# Computed Binding Changes in an Antibody Fv Against a Peribacillus Thioredoxin Family Protein

A single lysine, ringed by acidic antibody side chains, sets the character of this site. It belongs to a thioredoxin family protein from Peribacillus, and the binder is an antibody Fv. Structures and outcomes alike are computed: a model scores predicted interfaces, and nothing here is measured.

Target sequence: MSIHSFSLEQLQQNILDNEIYGIYIYTPICGTCQVASKMLTVVESMLHELKVERIDLNFLPDLANHYKIESVPCFLLFENGTLKERIYAFQSVPDLYTKLNR

Starting design, VH then VL: VH: QVHLQQSGAELMKPGASVKISCKATGYTFTSYFIEWVKQRPGHGLEWLGEISPRSGRTHYNEKFKGKATFTTDTSSNTAYMQLSSLTSEDSAVYYCSRDDADRGMAYWGQGTSVTVSS VL: DIVMTQATPSIPVTPGESVSISCRSNKSLLDILRGNRLYWFLQRPGQSPRLLIFRASNRFSGVPDRFSGSGSGTAFTLRISRVEAADVGIYFCLQQSWGSATFGAGTKLELK

The two are predicted to dock like this:
Amino acid sequence: MSIHSFSLEQLQQNILDNEIYGIYIYTPICGTCQVASKMLTVVESMLHELKVERIDLNFLPDLANHYKIESVPCFLLFENGTLKERIYAFQSVPDLYTKLNR
Amino acid sequence: QVHLQQSGAELMKPGASVKISCKATGYTFTSYFIEWVKQRPGHGLEWLGEISPRSGRTHYNEKFKGKATFTTDTSSNTAYMQLSSLTSEDSAVYYCSRDDADRGMAYWGQGTSVTVSS
Amino acid sequence: DIVMTQATPSIPVTPGESVSISCRSNKSLLDILRGNRLYWFLQRPGQSPRLLIFRASNRFSGVPDRFSGSGSGTAFTLRISRVEAADVGIYFCLQQSWGSATFGAGTKLELK
Repeated sequence: MSIHSFSLEQLQQNILDNEIYGIYIYTPICGTCQVASKMLTVVESMLHELKVERIDLNFLPDLANHYKIESVPCFLLFENGTLKERIYAFQSVPDLYTKLNR
Repeated sequence: QVHLQQSGAELMKPGASVKISCKATGYTFTSYFIEWVKQRPGHGLEWLGEISPRSGRTHYNEKFKGKATFTTDTSSNTAYMQLSSLTSEDSAVYYCSRDDADRGMAYWGQGTSVTVSS
Repeated sequence: DIVMTQATPSIPVTPGESVSISCRSNKSLLDILRGNRLYWFLQRPGQSPRLLIFRASNRFSGVPDRFSGSGSGTAFTLRISRVEAADVGIYFCLQQSWGSATFGAGTKLELK
């Protein structure tokens, strides 16, 4: 059993189990990913219904093909089991909050 | 609210080129791929390929590589498809559609008829 | 390459009947994260295709519940209960993934 295969099944279940769900996709060598992650942490503290999984794309490369992920950082917003938006622009905490406040 | 408005019908001569537009409104243009689809009378639907307005990344159906070229203009929220070296086999209705992620091709333009006179 | 087959090119139907339209793929369309990457469309004469069913079994917004999709992997069915005159047209199945999409040849539904 592949670690990546197991992780994909867990992500699928989480997407289905939550009315709103986020997947934050990064790599360790991505210079802007650290700042984007810190902004996301602040927004998460304000949106208690939003559950977020942070994924290093190197450990789940198939995610890029499944969701047409073109670059990192990327936030995938799911509502009721359906991918609704890919967010690549992490401009400010207020901007991100507005995008994620569902 | 999501709307894709395509340019009008084209009557073209063999060997010419034509450029079809698809203007998007009602959503964030850079968040979704645009798909292009061909339909000849009496034939089914053929996927021509797709483009990301965010990155300009394209994927072409191998059958139409070299025939069709996709571009976008994010300042006008418009996708374009150019058809080159037109022949009678290019006479068809061409559609743009927004790839709605899990929901697929949920929103379609009205179609653009291209007629290549013999 | 993924090949989509709709074996029946035309189905005559009487209003009020139920009908099933088949679609087969030469390769499994089941994706671990996205489920079955299979879609159903109706195209009425002179109109753009209209999405009916996404991911094999989910009705798109505004689609009546008399339309239902079923199947998994390589074999899929669109069922229309209590067919109405407005249901006349060509029904296409589609497989779609990043960088790849293939329509079936279509099944025409005609009033008898």

Numbering runs sequentially along each chain shown. The prefixes H: and L: mark the binder's heavy and light chains; residues without a prefix belong to the target.

The lysine is Lys68. In the starting model it forms salt bridges with H:Glu35, H:Glu50 and H:Asp99, while H:Phe33 and L:Trp98 pack against it. Nearby, H:Ser52 and H:Ser55 hydrogen-bond to Glu70. The light chain covers a neighboring patch that includes Leu8, Gln12, His66 and Tyr67. Each candidate below is compared with the current lead, which changes only when a candidate is predicted to bind better.

## 1. H:Ser31Trp and L:Leu33Ile

The H:Ser31Trp and L:Leu33Ile variant's affinity for the target is estimated to be far lower than that of the current lead, so the starting design stays. In that design, H:Ser31 only grazes Glu85 and Arg86, whereas L:Leu33 packs on Leu8, Leu11, Gln12, His66 and Tyr67. The model finds no dependable arrangement for the variant, so its contacts cannot explain the loss or divide it between the edits.

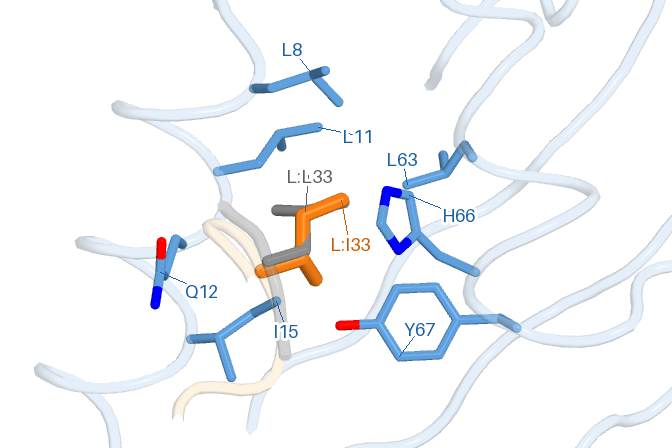
Close-up of L:Leu33Ile, with the old side chain gray, the new one orange and target residues, including Leu8, Gln12, His66 and Tyr67, blue. The close-ups each come from a single predicted structure, whose polar contacts are dashed; the text goes by what most predictions agree on, which may be fewer bonds.

## 2. H:Arg54Tyr

For this binder, H:Arg54Tyr is predicted to help binding, and the edit is carried forward. H:Arg54 hydrogen-bonds to Ser71 and packs on Tyr88; H:Tyr54 gives up the hydrogen bond but keeps the packing. An aromatic side chain probably suits the aromatic Tyr88. The binder also shifts: H:Thr28 and H:Ser31 now engage Glu85, and H:Ser31 hydrogen-bonds to the backbone of Arg86, while H:Ala101 loses its packing on Leu83.

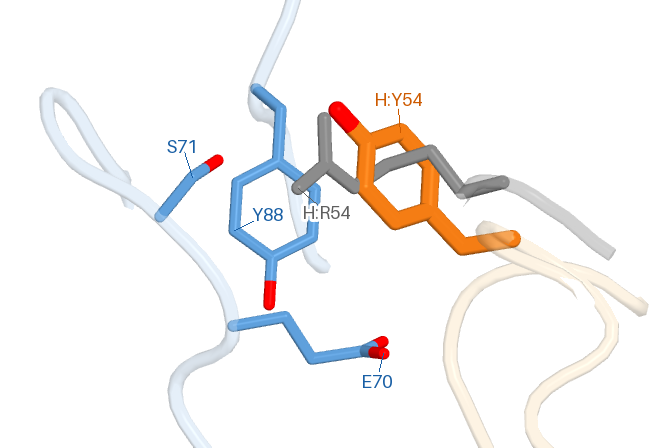
Close-up of H:Arg54Tyr with target residues Glu70, Ser71 and Tyr88.

## 3. H:Ser31Arg and L:Trp98Asp

The H:Ser31Arg and L:Trp98Asp change is predicted to hurt binding badly, and neither edit is kept. In the current lead, H:Ser31 packs on Glu85 and Arg86 and hydrogen-bonds with Arg86. L:Trp98 spreads over Ala64, Asn65, Lys68, Ile69 and Glu70. Aspartate cannot replace that broad aromatic surface, which may contribute to the loss, but the variant's modelled placement is too uncertain to compare contacts or separate the edits.

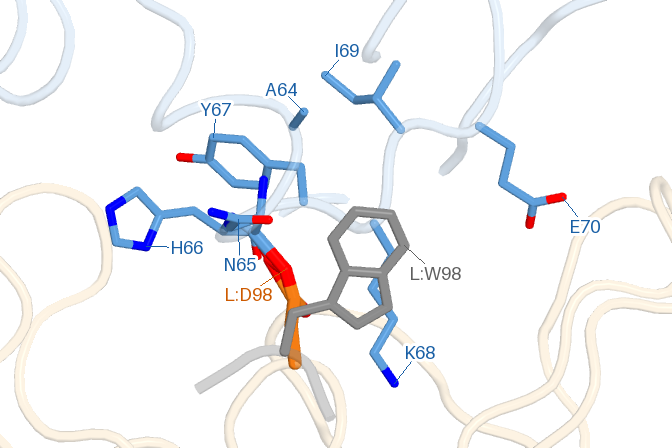
Close-up of L:Trp98Asp with target residues including Ala64, Asn65, Lys68, Ile69 and Glu70.

## 4. H:Tyr54Ser and L:Trp98Ile

With H:Tyr54Ser and L:Trp98Ile, this binder is predicted to grip the target much worse, and the current lead is unchanged. H:Ser54 still touches Tyr88 and adds a hydrogen bond to Glu70. L:Ile98 keeps Asn65 and Lys68 but loses the tryptophan's packing on Ala64, Ile69 and Glu70. Both replacements are smaller and lack an aromatic ring, so reduced coverage is a plausible cause, though the pair does not show which edit matters more.

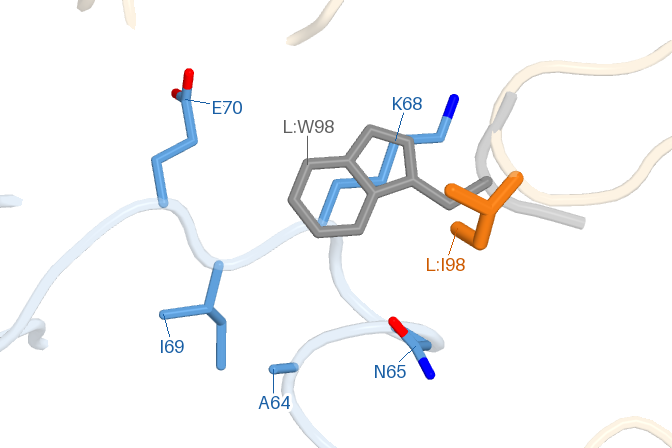
Close-up of L:Trp98Ile with target residues Ala64, Asn65, Lys68, Ile69 and Glu70.

## 5. H:Ser31Asp

H:Ser31Asp may render the binder, relative to the current lead, far less potent at binding the target; the serine stays. H:Ser31 packs on Glu85 and Arg86 and hydrogen-bonds with Arg86, but H:Asp31 makes only marginal contacts near Arg86, Ile87, Tyr88 and Lys99. A negative charge is probably unwelcome close to Glu85. The binder moves, and although H:Asp99 gains a salt bridge with Arg86, H:Thr28 loses its hydrogen bond to Glu85 and H:Tyr32 loses its contacts with Leu83.

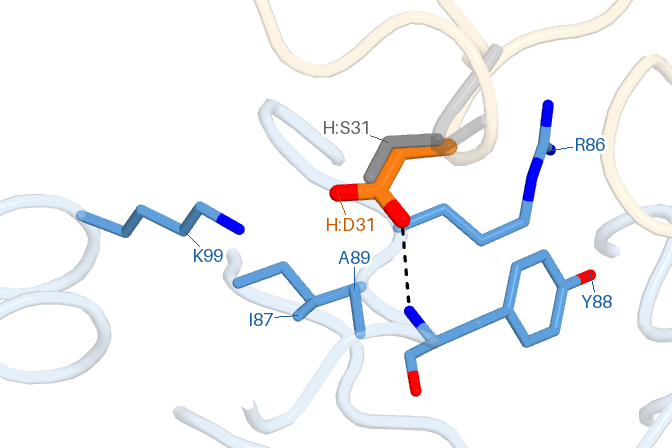
Close-up of H:Ser31Asp, the old binder laid onto the new pose, with target residues including Arg86, Ile87, Tyr88 and Lys99.

## 6. H:Phe33Tyr, H:Asp102Asn and L:Arg34Val

The affinity of the H:Phe33Tyr, H:Asp102Asn and L:Arg34Val variant is estimated to be far lower than that of the current lead, so none of the three edits is adopted. In the lead, H:Phe33 packs on Lys68 and Glu70, H:Asp102 hydrogen-bonds to Gln12, His66 and Tyr67, and L:Arg34 packs on Leu8 and His66. The variant has no reliable modelled interface, leaving the cause and each edit's share open.

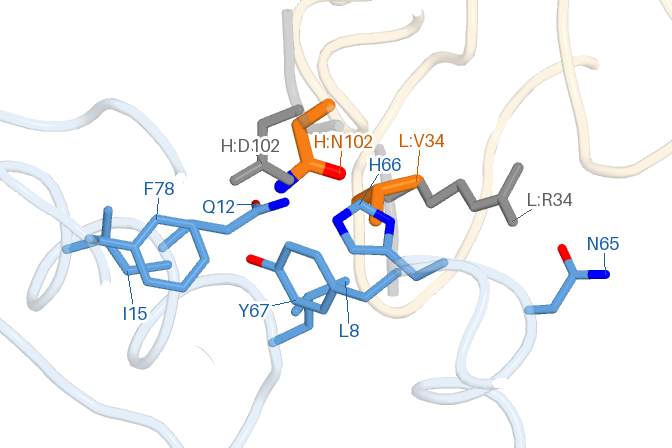
Close-up of H:Asp102Asn and L:Arg34Val, the variant laid onto the earlier design's pose, with target residues including Leu8, Gln12, His66 and Tyr67.

## 7. H:Tyr54Leu and L:Leu33Tyr

For this binder, H:Tyr54Leu with L:Leu33Tyr is predicted to hinder binding, and the current lead remains. H:Leu54 still packs on Tyr88, without an aromatic ring. L:Leu33 touches Asp62, whereas L:Tyr33 also reaches Leu8 and His66, and its backbone hydrogen-bonds to Gln12. Elsewhere, H:Tyr32 loses its packing on Leu83 and H:Asp102 its hydrogen bond to Gln12. The new light-chain contacts do not account for the poorer prediction, and the edits are not separated.

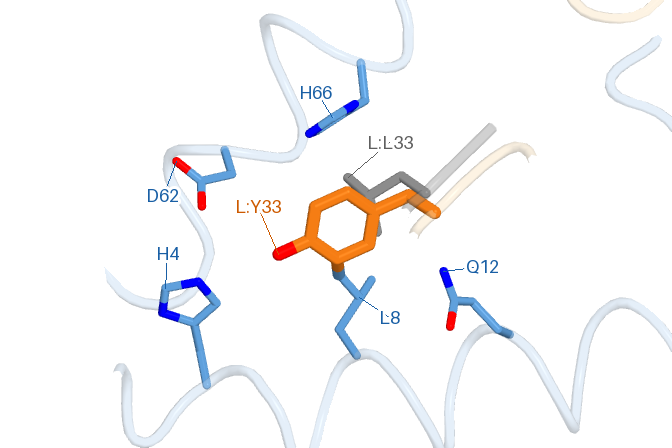
Close-up of L:Leu33Tyr, the old binder laid onto the new pose, with target residues including Leu8, Gln12, Asp62 and His66.

## 8. H:Tyr54Arg and L:Arg34Leu

The H:Tyr54Arg and L:Arg34Leu change is predicted to hurt binding, so both positions stay as they are in the lead. H:Arg54 regains the hydrogen bond to Ser71 and still packs on Tyr88. L:Arg34 packs on Leu8 and His66; L:Leu34 packs on Tyr67 instead. As the binder shifts, H:Arg103 comes close to Lys84, and repulsion between these positive charges may add to the loss. The pair leaves the individual effects unresolved.

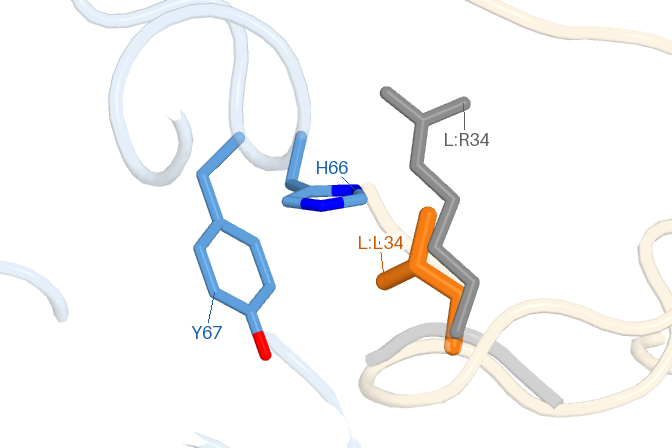
Close-up of L:Arg34Leu, the old binder laid onto the new pose, with target residues His66 and Tyr67.

## 9. H:Tyr32Glu and H:Ala101Val

With H:Tyr32Glu and H:Ala101Val, this binder is predicted to grip the target better, and both edits enter the current lead. H:Tyr32 contacts Leu83, whereas H:Glu32 forms a salt bridge with Arg86. H:Ala101 packs on Tyr67; the larger H:Val101 also covers Lys68 and Leu83, which plausibly helps. The shift costs H:Thr28 and H:Ser31 their contacts with Glu85, while H:Tyr54 gains packing on Glu70 and Ser71. The two edits' contributions cannot be told apart.

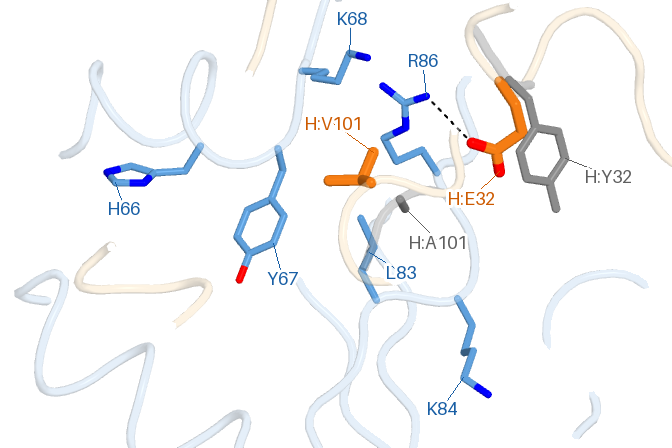
Close-up of H:Ala101Val and H:Tyr32Glu, the old binder laid onto the new pose, with target residues including Tyr67, Lys68, Leu83 and Arg86.

## 10. H:Phe33Leu and H:Asp102Glu

H:Phe33Leu with H:Asp102Glu may render the binder, relative to the current lead, far less potent at binding the target; neither edit is retained. H:Phe33 packs on Lys68 and Glu70, but H:Leu33 hardly meets them. H:Glu102 still packs on Leu83 and reaches Thr82, yet loses the hydrogen bond to Leu83's backbone. More strikingly, H:Glu35 and H:Glu50 lose their salt bridges with Lys68, a likely part of the cost whichever edit triggers it.

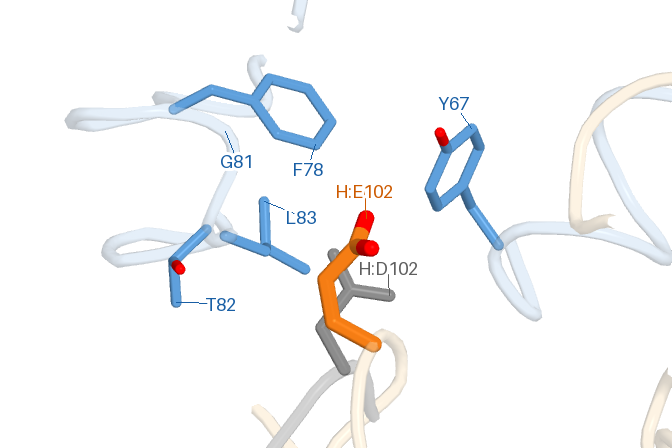
Close-up of H:Asp102Glu with target residues including Tyr67, Thr82 and Leu83.

## 11. H:Phe33Trp and L:Arg34Phe

The H:Phe33Trp and L:Arg34Phe variant's affinity for the target is estimated to be far lower than that of the current lead, which therefore stands. Locally, little seems amiss: H:Trp33 keeps the packing on Lys68 and Glu70 and adds a hydrogen bond to Glu70, and L:Phe34 keeps the arginine's packing on His66 and Tyr67. L:Arg55 loses a hydrogen bond to Thr82, and L:Trp98 its packing on Glu70. These modest changes do not clearly explain so large a loss.

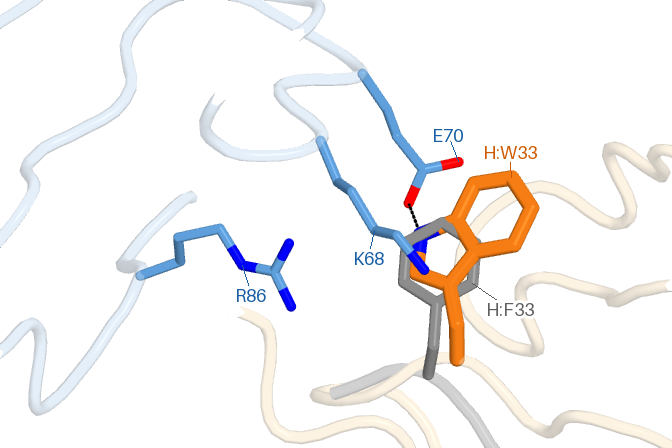
Close-up of H:Phe33Trp with target residues Lys68, Glu70 and Arg86.

## 12. L:Arg34Phe

For this binder, L:Arg34Phe is predicted to hinder binding strongly, and arginine remains. L:Arg34 packs on His66 and Tyr67, while L:Phe34 keeps only Tyr67. L:Arg55 again loses its hydrogen bond to Thr82. Here the edit stands alone, so in this lead it is sufficient for a large predicted loss; the previous candidate therefore gives no clear evidence against H:Trp33. The contacts only partly explain the size of the effect.

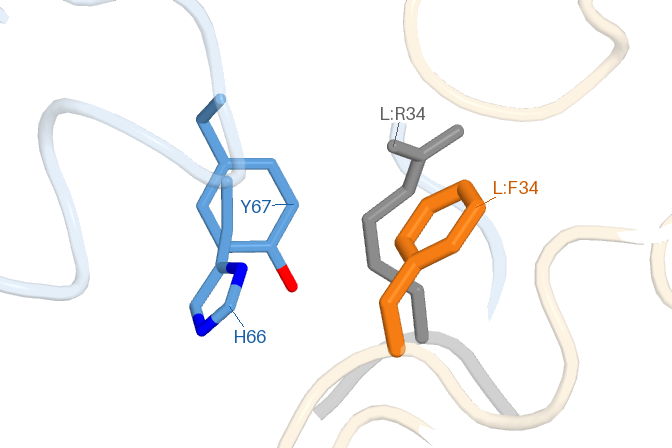
Close-up of L:Arg34Phe with target residues His66 and Tyr67.

## 13. L:Arg34Leu

The L:Arg34Leu change is predicted to hurt binding, though less severely than phenylalanine at the same position, and it is not carried forward. L:Leu34 packs on Tyr67 but not His66. Elsewhere, H:Val101 loses its packing on Leu83 and L:Arg55 its hydrogen bond to Thr82. The shorter, uncharged side chain probably covers less of this patch than arginine does.

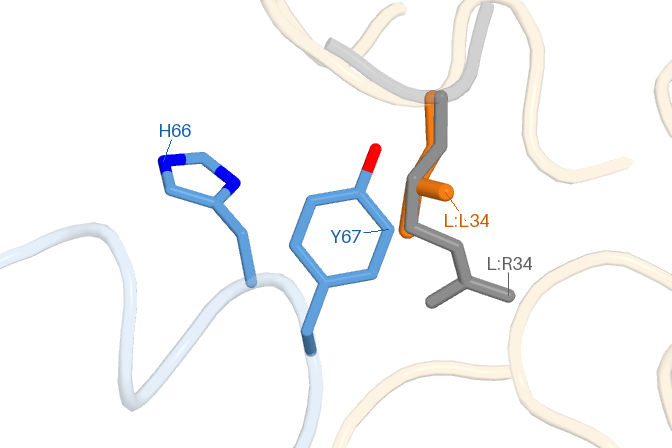
Close-up of L:Arg34Leu with target residues His66 and Tyr67.

## 14. H:Phe33Leu and L:Leu33Asn

With H:Phe33Leu and L:Leu33Asn, this binder is predicted to grip the target much worse, and the lead keeps both original residues. There, H:Phe33 packs on Lys68 and Glu70, and L:Leu33 on Leu8, Gln12, His66 and Tyr67. Polar asparagine is probably a poor substitute beside Leu8, but the variant's binding arrangement is unresolved, so the two edits cannot be judged separately.

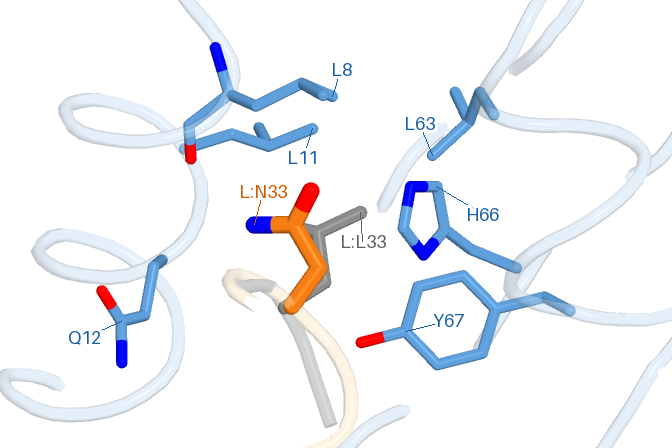
Close-up of L:Leu33Asn, the variant laid onto the earlier design's pose, with target residues including Leu8, Gln12, His66 and Tyr67.

## 15. H:Phe33Trp, L:Asp31Glu and L:Gly35Asn

H:Phe33Trp, L:Asp31Glu and L:Gly35Asn together may render the binder, relative to the current lead, more potent at binding the target, and all three are carried forward. H:Trp33 retains the packing on Lys68 and Glu70 and adds a hydrogen bond to Glu70. L:Glu31 preserves the aspartate's contacts with His66. L:Asn35 packs on and hydrogen-bonds to His66, where glycine has no steady contact. The added polar side chain may help, but no edit's share is isolated.

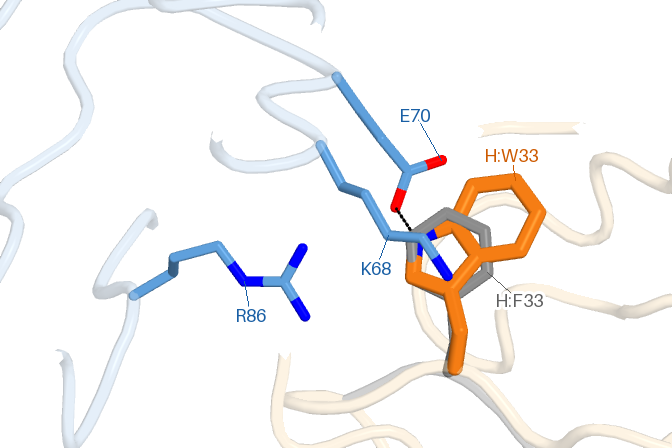
Close-up of H:Phe33Trp with target residues Lys68, Glu70 and Arg86.

## 16. H:Glu32Tyr and L:Arg34Phe

The H:Glu32Tyr and L:Arg34Phe variant's affinity for the target is estimated to be higher than that of the current lead, and both edits are adopted. H:Tyr32 gives up the salt bridge with Arg86 but packs on Leu83 and hydrogen-bonds to its backbone. L:Arg34 packs on Gln12, whereas L:Phe34 has no steady contact. The binder shifts, restoring the contacts of H:Thr28 and H:Ser31 with Glu85, a plausible source of the gain. Why L:Phe34 is tolerated here, after its poor showing alone, is unclear.

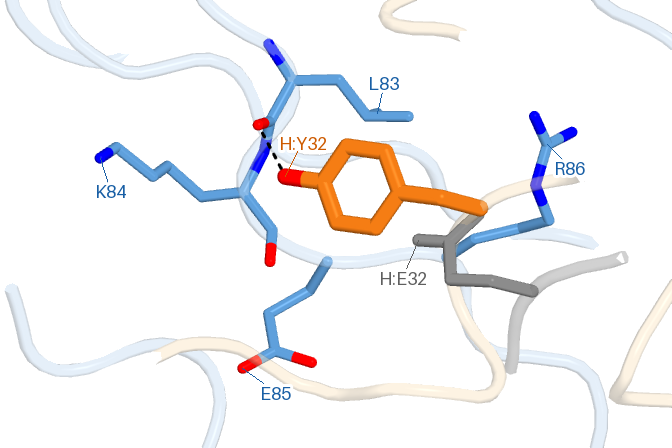
Close-up of H:Glu32Tyr with target residues Leu83, Lys84, Glu85 and Arg86.

## The final design

This last candidate is the overall best, predicted to bind far better than the starting design. It differs from the start by H:Phe33Trp, H:Arg54Tyr, H:Ala101Val, L:Asp31Glu, L:Arg34Phe and L:Gly35Asn; H:32 is tyrosine again.

Final design, VH then VL: VH: QVHLQQSGAELMKPGASVKISCKATGYTFTSYWIEWVKQRPGHGLEWLGEISPYSGRTHYNEKFKGKATFTTDTSSNTAYMQLSSLTSEDSAVYYCSRDDVDRGMAYWGQGTSVTVSS VL: DIVMTQATPSIPVTPGESVSISCRSNKSLLEILFNNRLYWFLQRPGQSPRLLIFRASNRFSGVPDRFSGSGSGTAFTLRISRVEAADVGIYFCLQQSWGSATFGAGTKLELK

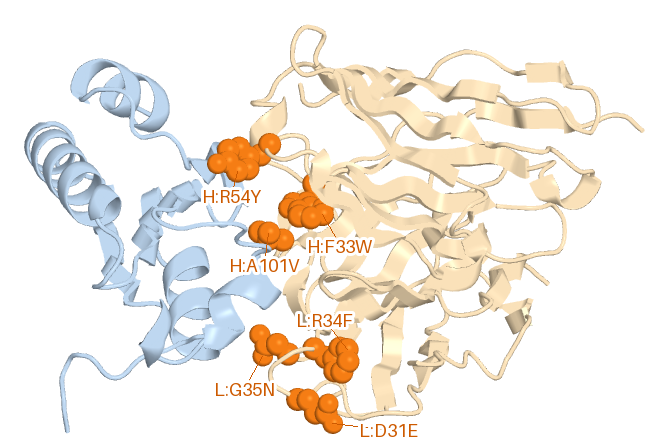
The whole final complex, with the target pale blue, the binder pale orange and the side chains that differ from the start shown as orange spheres.

## What this target wants from a binder

The predictions favor acids around Lys68: H:Glu35, H:Glu50 and H:Asp99 all form salt bridges with it in the final model, although none was varied. Beside them, H:33 favors a large aromatic; tryptophan appears in the final design, while leucine occurs only in candidates with large predicted losses. H:Ser52 and H:Ser55 supply hydrogen bonds to Glu70.

At H:54, tyrosine against Tyr88 is the clearest single gain. H:31 favors small, neutral serine: aspartate alone is predicted to be very costly, and arginine and tryptophan fare badly in pairs. H:32 accepts tyrosine or glutamate, depending on context. Valine at H:101 offers useful bulk near Tyr67 and Leu83, though its benefit is not isolated.

On the light chain, broad L:Trp98 and greasy L:Leu33 are best kept; every replacement tried belongs to a losing combination, so the evidence is suggestive. The same caution applies to keeping H:Asp102. L:Asn35 adds polar contacts near Gln12 and His66, but arrived with other edits. L:34 is the warning against fixed rules: phenylalanine is predicted to be harmful in one background and acceptable in another, so it should be retested whenever its surroundings change.